# Designing a minibinder for a bacterial fucosyltransferase

The surface our binder covers on the alpha-1,2-fucosyltransferase of Phocaeicola vulgatus is built from helices and neighbouring loops. Aromatic and aliphatic side chains dominate it, with polar and charged groups among them. The binder, 67 residues long, lays two helices across this patch.

Target sequence: MSEKNQSLLKDIQNSNSVGVHIRRGDYMTKQNLVIFGNICTQKYYHDAIRIITEKVNDAVFYVFSDDISWVQTHLDIPNAVYVNWNTGESSIYDMYLMSSCKYNIIANSTFSYWAARLNKKTNMVIYPSKWYNTFTPDIFPESWCGI

Starting binder: DDDDDDDDDDAEILEFYRDRLEELLEYAERVFRRNKRRLSPEHRRLIYENLIQQGREILRRFDRRLQ

Predicted starting complex, target first:
């Protein structure tokens, strides 16, 4: 694991860390918009962040996304750290880092779903209560917070 | 003079996460097989292809990193 990832892991472990996942890339194609689109909206992320900031003092938001540029221009994430260096085969380190956070805000994305499922120490997982536009499978632990 | 313990811990941590993911996927596959008759063909395809198969692709990424 790179020195950058080792340092970030230490910061995550020593803070009120919130892993935030935003999936946009292939979800914006016409085919994928029908199934996955308009679920993890700006409102979803703002509502999720508000829940955390109202409950947690000095939260640090570690932002994982395939479209960091969009996130920086469209979401107002307080105290944000953008994790934008784990590309390609190194993306498994993003999963490890997300699963090490004390809180998770996930997208309707397999990547962040499994990251949160691997997170045994999480204080709260916030997920979109609508998962596919056509239905929502019963895959969420009862301890998770659907919004 | 970097300590080789960090590299050993990295592989050990990744292997732990890889093994846990495999356990979760096996469980999810069992639940899917037991319940798939209650799902429409479209819902079966979404759960299997999007959730389970993508999870197995993540598992393959762990395996490639550990080689």
């Amino acid at each position: 694991m790179s020195e950058k990832n080792q340092s970030l892991l230490k910061d995550i472990q020593n803070s009120n860390s919130v892993g935030v996942h935003i999936r946009r890339g292939d979800y914006m194609t016409k085919q994928n918009l029908v199934i996955f689109g308009n679920i993890c909206t700006q409102k979803y992320y703002h509502d999720a962040i508000r829940i955390i900031t109202e409950k947690v003092n000095d939260a640090v938001f570690y932002v994982f996304s395939d479209d960091i540029s969009w996130v920086q221009t469209h979401l107002d994430i307080p105290n944000a750290v953008y994790v934008n260096w784990n590309t390609g085969e190194s993306s498994i380190y993003d999963m490890y880092l997300m699963s090490s956070c004390k809180y998770n805000i996930i997208a309707n994305s397999t990547f962040s779903y499994w990251a949160a499922r691997l997170n045994k120490k999480t204080n709260m997982v916030i997920y979109p209560s609508k998962w596919y536009n056509t239905f929502t499978p019963d895959i969420f632990p009862e301890s998770w917070c659907g919004i | 003079d970097d300590d080789d313990d960090d590299d050993d811990d990295d592989a050990e941590i990744l292997e732990f996460y890889r093994d846990r993911l495999e356990e979760l996927l096996e469980y999810a596959e069992r639940v899917f097989r037991r319940n798939k008759r209650r799902l429409s063909p479209e819902h079966r395809r979404l759960i299997y292809e999007n959730l389970i198969q993508q999870g197995r692709e993540i598992l393959r990424r762990f395996d490639r990193r550990l080689q």

Every structure here is computed, and every verdict on binding is a prediction from a modelled interface, with nothing measured. Each design mutates the best binder so far, called the parent sequence, and is compared with it.

## Design 1: A28I, L51M, I58N

Q: What do A28I, L51M and I58N do together?

A: Predicted binding is far weaker, and the binder cannot be placed reliably. In the parent sequence, binder A28 grazes target W114, L51 rests against target Y113, W114 and I139, and I58 against target M95 and F111. A polar asparagine seems ill suited to that last, oily spot, but any of the mutations could be responsible.

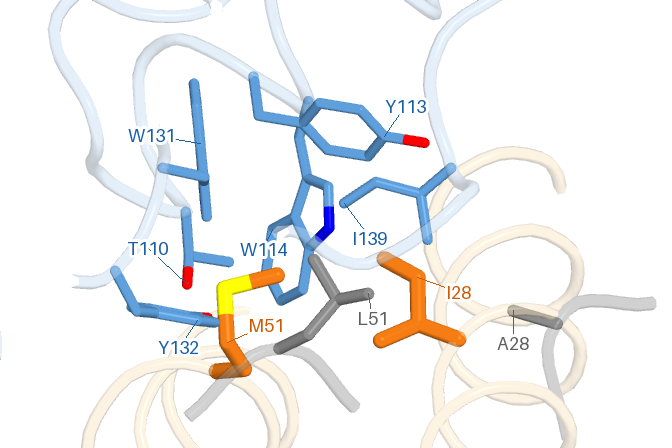
L51M and A28I near target Y113, W114 and I139, with old side chains gray, new ones orange and target residues blue. Here and below, any dashes link polar atoms that lie close in one sampled model; a bond that most other predictions lack is treated as absent in the text.

## Design 2: L24I

Q: How does L24I, in the first helix, fare?

A: It is predicted to be very harmful. Binder L24 lies against target W114, R117 and L118, whereas the mutant has no dependable pose. Isoleucine is just as hydrophobic but branches nearer the backbone, so shape probably matters here.

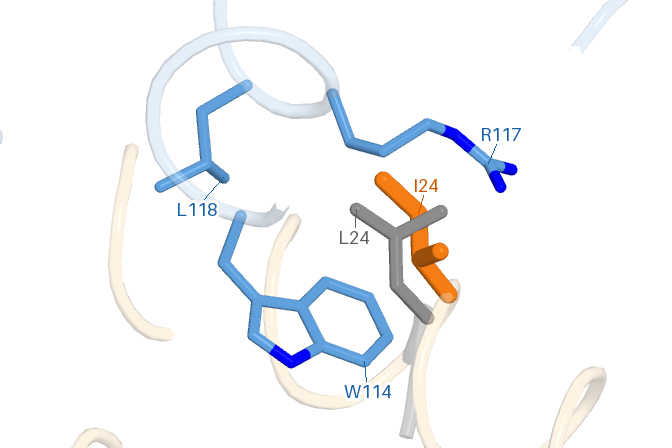
L24I beside target W114, R117 and L118.

## Design 3: A28N, G55A, R61L

Q: What comes of combining A28N, G55A and R61L?

A: Predicted binding is weaker. Binder positions 28 and 55 go from brushing target W114 to packing against it. L61 still touches target I92 and reaches E89, but loses the arginine's hydrogen bond to target S91. That loss, or crowding around the tryptophan, may outweigh the added packing.

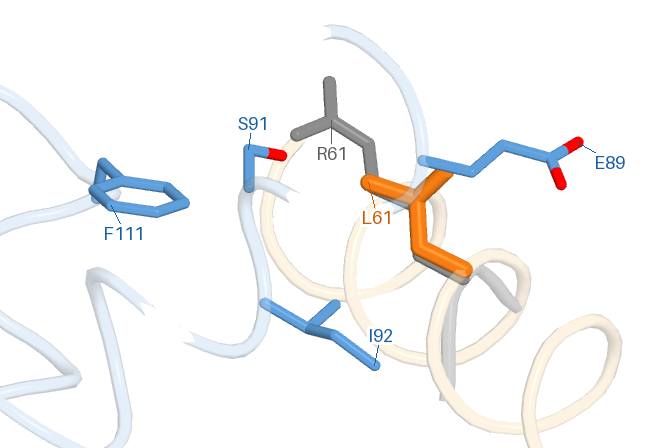
R61L with target E89, S91 and I92.

## Design 4: L46V

Q: What happens with L46V, in the second helix?

A: This mutation is predicted to be very harmful, leaving the binder's placement uncertain. Binder L46 nestles among target I35, Y132 and F135. Valine is a carbon shorter and less comfortable in a helix, and may fail to reach across this cluster.

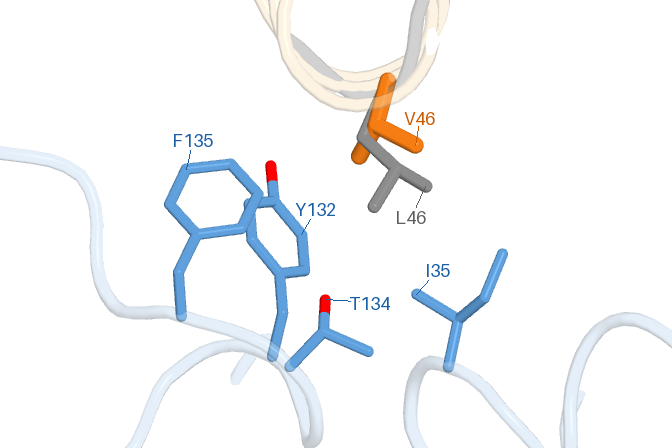
L46V among target I35, Y132 and F135.

## Design 5: L14S, R20I, L51F

Q: Where do L14S, R20I and L51F take the design?

A: To much weaker predicted binding, with no trustworthy complex. R20I removes a positive charge near target K120, which should ease repulsion. However, L14S takes away a leucine that covers target I92 and Y93, and L51F adds bulk beside target W114. Their effects cannot be separated here.

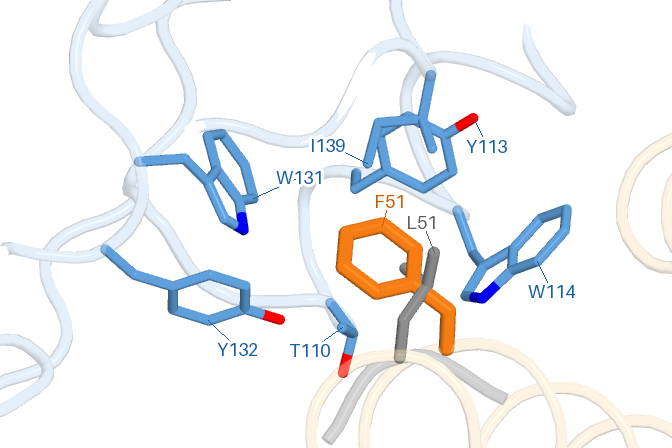
L51F near target Y113, W114 and I139.

## Design 6: L24E, L51I, R64Q

Q: What is the effect of L24E, L51I and R64Q?

A: The set is predicted to be severely harmful, and the model finds no convincing pose. L24E puts a charge where leucine meets target W114 and L118, L51I reshapes another partner of W114, and R64Q removes the charge behind a salt bridge to target E89. Each is a plausible cost.

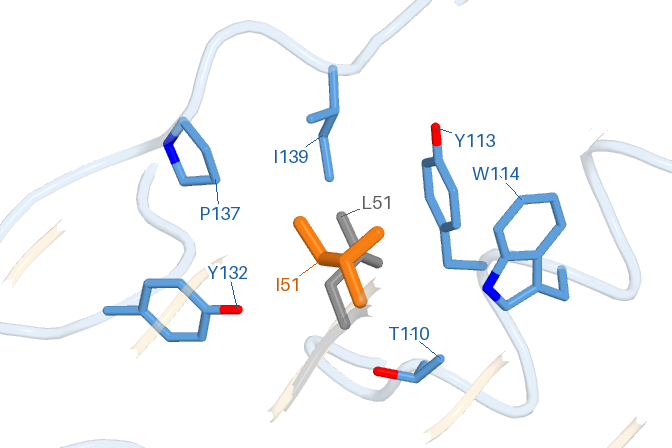
L51I alongside target Y113, W114 and I139.

## Design 7: L25F, L51F, F62Y

Q: How do the aromatic substitutions L25F, L51F and F62Y perform?

A: Predicted binding is far weaker. Binder F25 only skims target W114, where the leucine packed. F51 keeps its neighbours, but its backbone hydrogen bond moves from target W114 to T110, while Y62 stays on target I92 and M95. Contacts appear elsewhere, yet binder H43 leaves target F135 and binder L46 leaves target Y132, suggesting that the helices settle differently.

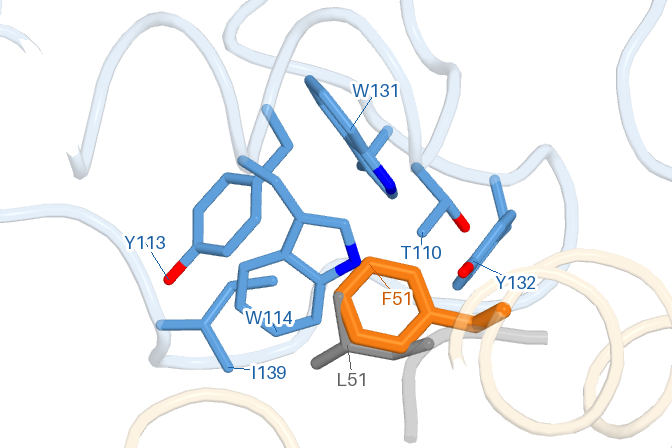
L51F with target T110, Y113, W114 and I139.

## Design 8: I58K

Q: What does I58K do on its own?

A: It is predicted to be highly harmful, and no reliable pose emerges. Binder I58 sits on target M95 and F111. Lysine would bring a charge into this nonpolar patch, probably shedding water without finding a partner.

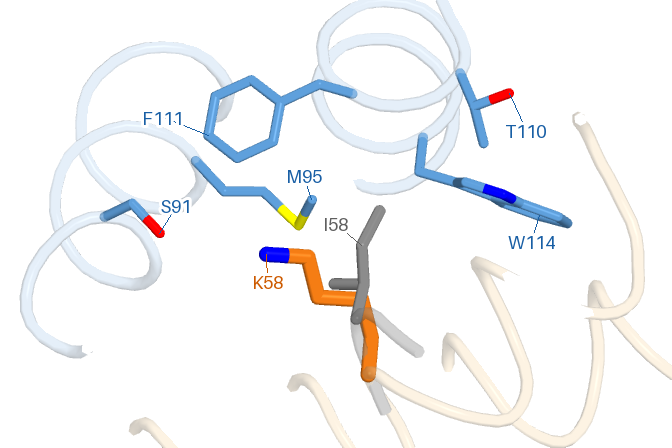
I58K next to target M95 and F111.

## Design 9: L21M, L24M, F62Y

Q: How does the binder respond to L21M, L24M and F62Y?

A: Predicted binding becomes far weaker, and the docking is uncertain. Both binder leucines pack against target W114, and flexible methionines may hold it less well. F62Y also adds a hydroxyl near target I92 and M95, so the cause remains open.

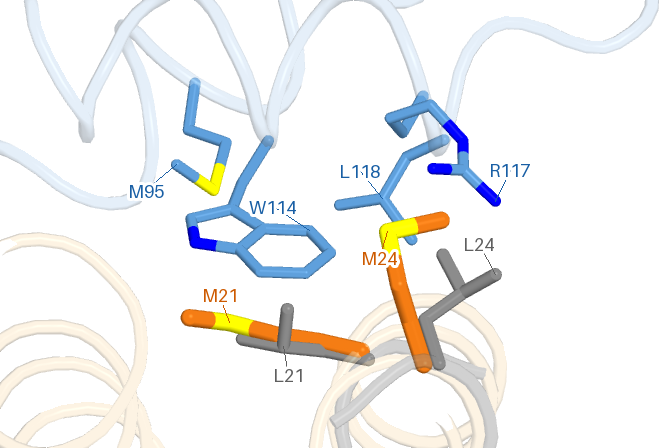
L24M and L21M near target W114, R117 and L118, with the variant laid onto the earlier design's pose.

## Design 10: L21M, I58V, R61M

Q: And L21M alongside I58V and R61M?

A: Together they are predicted to be very harmful, with no credible placement. The mutations alter the binder's contact with target W114, shorten the side chain on target M95 and F111, and remove the group that hydrogen-bonds to target S91. No single one can be blamed.

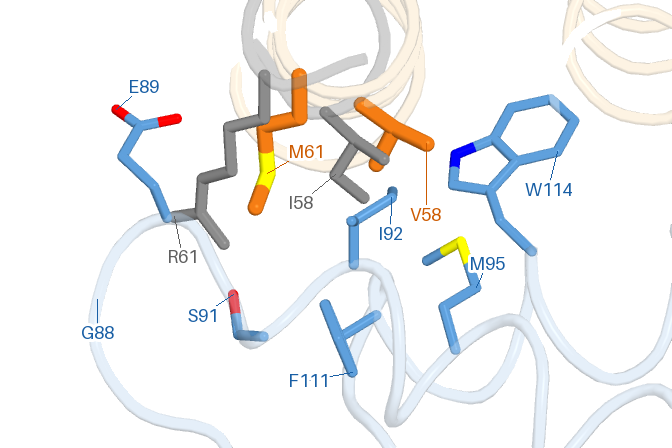
R61M and I58V near target S91, I92, M95 and F111.

## Design 11: Q54G

Q: What does Q54G do in the middle of the second helix?

A: Predicted binding is far stronger, and this design becomes the parent sequence. Binder Q54 presses on target T110, which the glycine scarcely touches. Glycine usually destabilises a helix, and the lost contact does not explain the gain. One possibility is that glutamine crowds the site, and removing it lets the helix seat better.

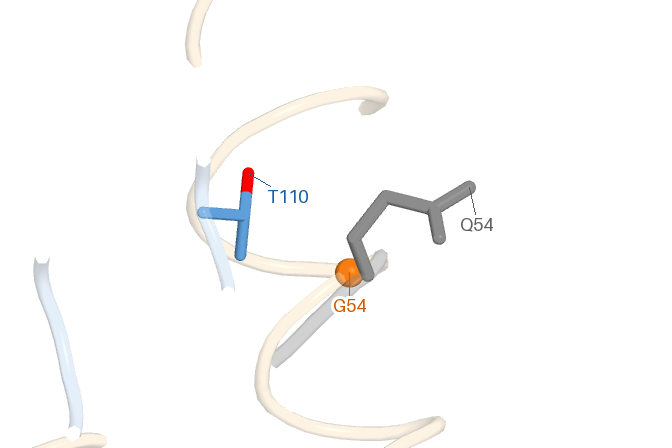
Q54G beside target T110.

## Design 12: D4N, N50L, I58M

Q: What follows from D4N, N50L and I58M?

A: Much weaker predicted binding. Binder L50 keeps the packing on target F36 and Y132 but cannot make the asparagine's side-chain hydrogen bonds to target T110 and Y132. M58 extends to target W114, and position 4, in the binder's acidic tail, loses a faint touch on target Q6. Binder D10 also drops a hydrogen bond to target Y93. The lost polar contacts may contribute, though none is tested alone.

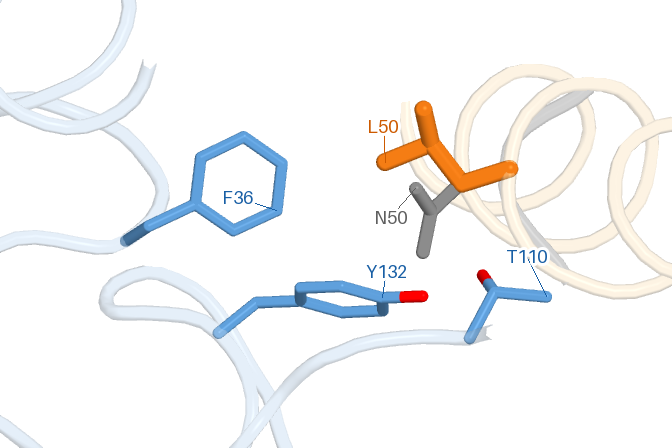
N50L with target F36, T110 and Y132.

## Design 13: I58V, F62W, R65L

Q: How do I58V, F62W and R65L work out?

A: They are predicted to be very harmful as a group. Binder V58 retains target M95 but no longer reaches T110 or F111. The larger W62 finds no new partners beyond target I92 and M95, and L65 trades a hydrogen bond to target Y93 for packing. Binder N50 also loses its backbone hydrogen bond to target T110. Underfilling one spot while enlarging its neighbour may tilt the helix.

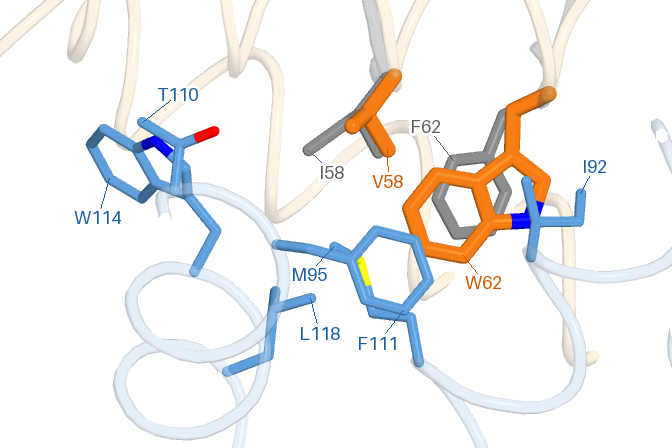
I58V and F62W near target I92, M95, T110 and F111.

## Design 14: L25V, R61K, R65K

Q: What results from L25V, R61K and R65K?

A: Predicted binding is stronger, so all three pass into the new parent sequence. Binder V25 still packs on target W114. K61 keeps the hydrogen bond to target S91 and adds packing on I92, while K65 stays on target I92 but gives up the bond to Y93. Binder N50 loses touch with target Y132. Slimmer side chains may fit more easily, but the contacts offer no clear explanation, and the credit belongs to the set.

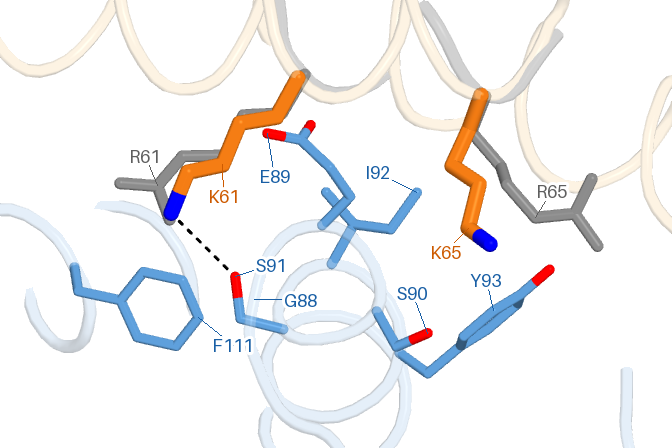
R61K and R65K near target S91, I92 and Y93.

## Design 15: L51H

Q: What difference does L51H make?

A: It is predicted to be very harmful. Binder L51 packs against target Y113, W114 and I139. The histidine leaves them for target F36, T110 and Y132, forming hydrogen bonds to the target's Y27 and Y132. Binder H43 meanwhile loses target F135, and binder A28 loses target W114. The new polar bonds apparently cannot repay the lost hydrophobic fit.

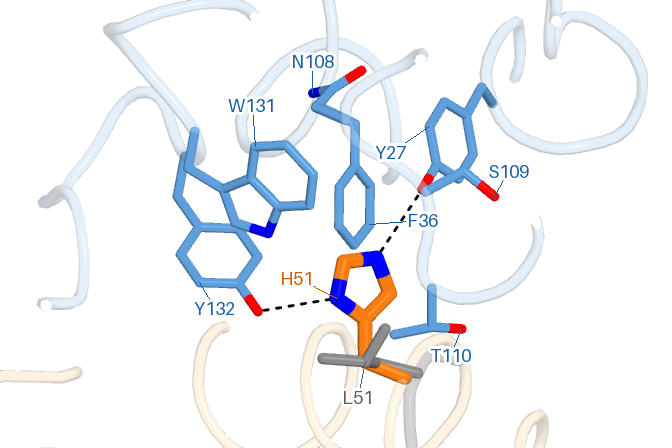
L51H near target Y27, F36, T110 and Y132, with the old binder laid onto the new pose.

## Design 16: D10E, E26R, L51H

Q: What if L51H comes with D10E and E26R?

A: Predicted binding is far weaker, and the pose shifts. Binder E10 keeps its hold on target M1 and adds a hydrogen bond to Y93, while R26, like the glutamate, makes no lasting contact. H51 again abandons target W114 for Y27 and Y132. Since L51H alone does similar damage, it is the likeliest cause.

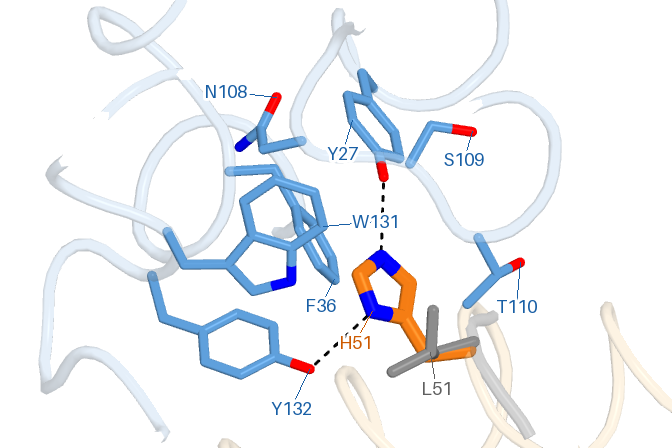
L51H beside target Y27, F36 and Y132, with the old binder overlaid on the new pose.

## Design 17: L14W, V25A, L46F

Q: What is the verdict on L14W, V25A and L46F?

A: The combination is predicted to be strongly harmful and yields no reliable complex. Large rings replace the binder leucines facing target I92 and Y93 and target I35, Y132 and F135, while alanine offers target W114 less surface. Both crowding and a gap are possible.

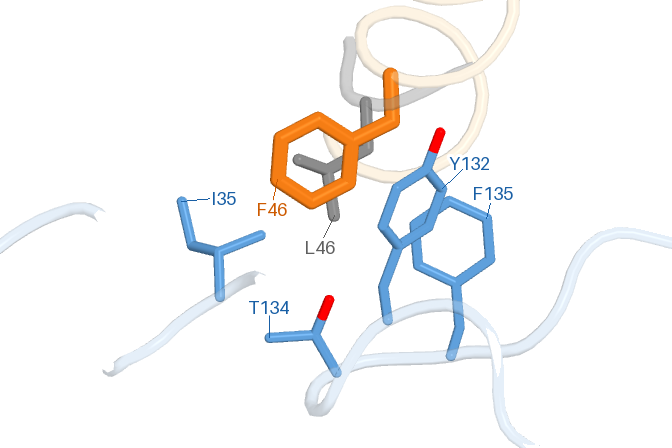
L46F among target I35, Y132 and F135.

## Design 18: R44Q

Q: How does R44Q affect the design?

A: It is predicted to be harmless, and the parent sequence stays. Neither side chain at binder position 44 contacts the target consistently. Binder N50 regains its packing and hydrogen bond with target Y132 without evident benefit, suggesting that this contact is not decisive.

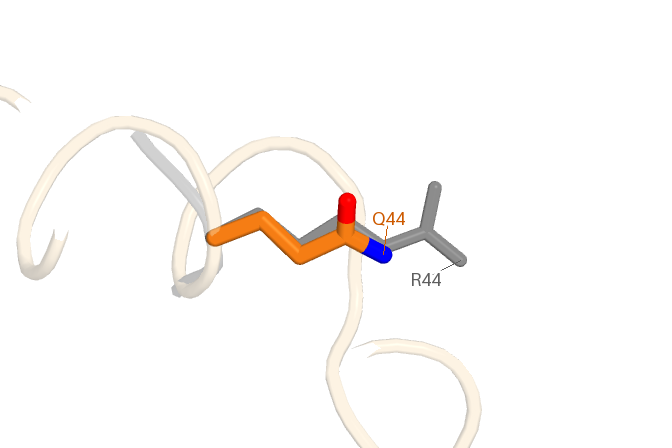
R44Q, with no target residue close enough to be drawn.

## Design 19: L51F

Q: What does L51F do by itself?

A: Predicted binding is about the same, and the mutation is not kept. Binder F51 holds target Y113, W114 and I139 and adds T110, though the backbone hydrogen bond to W114 goes. Unlike histidine, this nonpolar ring stays in the leucine's pocket. That points toward the accompanying mutations in designs 5 and 7, although those have a different parent sequence.

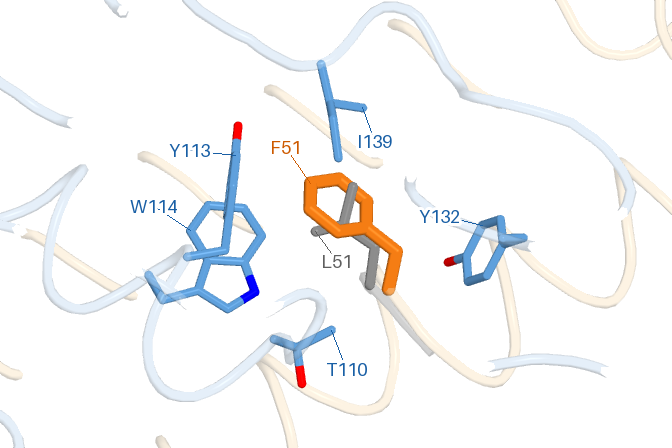
L51F against target T110, Y113, W114 and I139.

## The resulting binder

Design 14 is the best overall, carrying Q54G, L25V, R61K and R65K. Its modelled interface is confident, and its predicted binding is far stronger than that of the starting binder.

Final sequence: DDDDDDDDDDAEILEFYRDRLEELVEYAERVFRRNKRRLSPEHRRLIYENLIQGGREILRKFDRKLQ

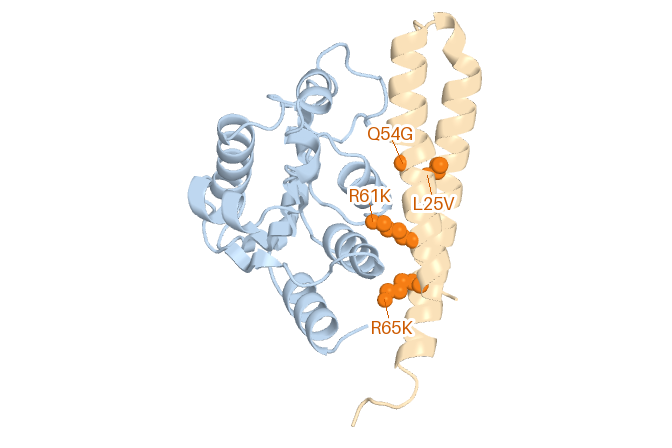
The whole final complex, with the target pale blue, the binder pale orange and side chains that differ from the start as orange spheres.

## What this target wants

The predictions favor a closely fitted hydrophobic face around target W114, supplied by binder L21, L24, V25, A28 and L51. Position 24 prefers leucine to isoleucine. Position 51 accepts leucine or phenylalanine, but not histidine.

On either side, they favor leucine at binder 46 against target I35, Y132 and F135, and isoleucine at binder 58 against target M95 and F111. Binder L14 and F62 cover target I92, though they are only mutated in combinations. At binder 54, facing target T110, glycine is much preferred to glutamine.

Toward the edge, the favored design has lysines at binder 61 and 65, with K61 hydrogen-bonding to target S91, and a salt bridge from binder R64 to target E89. Evidence for these is less direct.

The predictions argue against charge at binder 58, shortening binder 46, and assuming that similar hydrophobic residues are interchangeable. On this surface, they favor fit over extra contacts.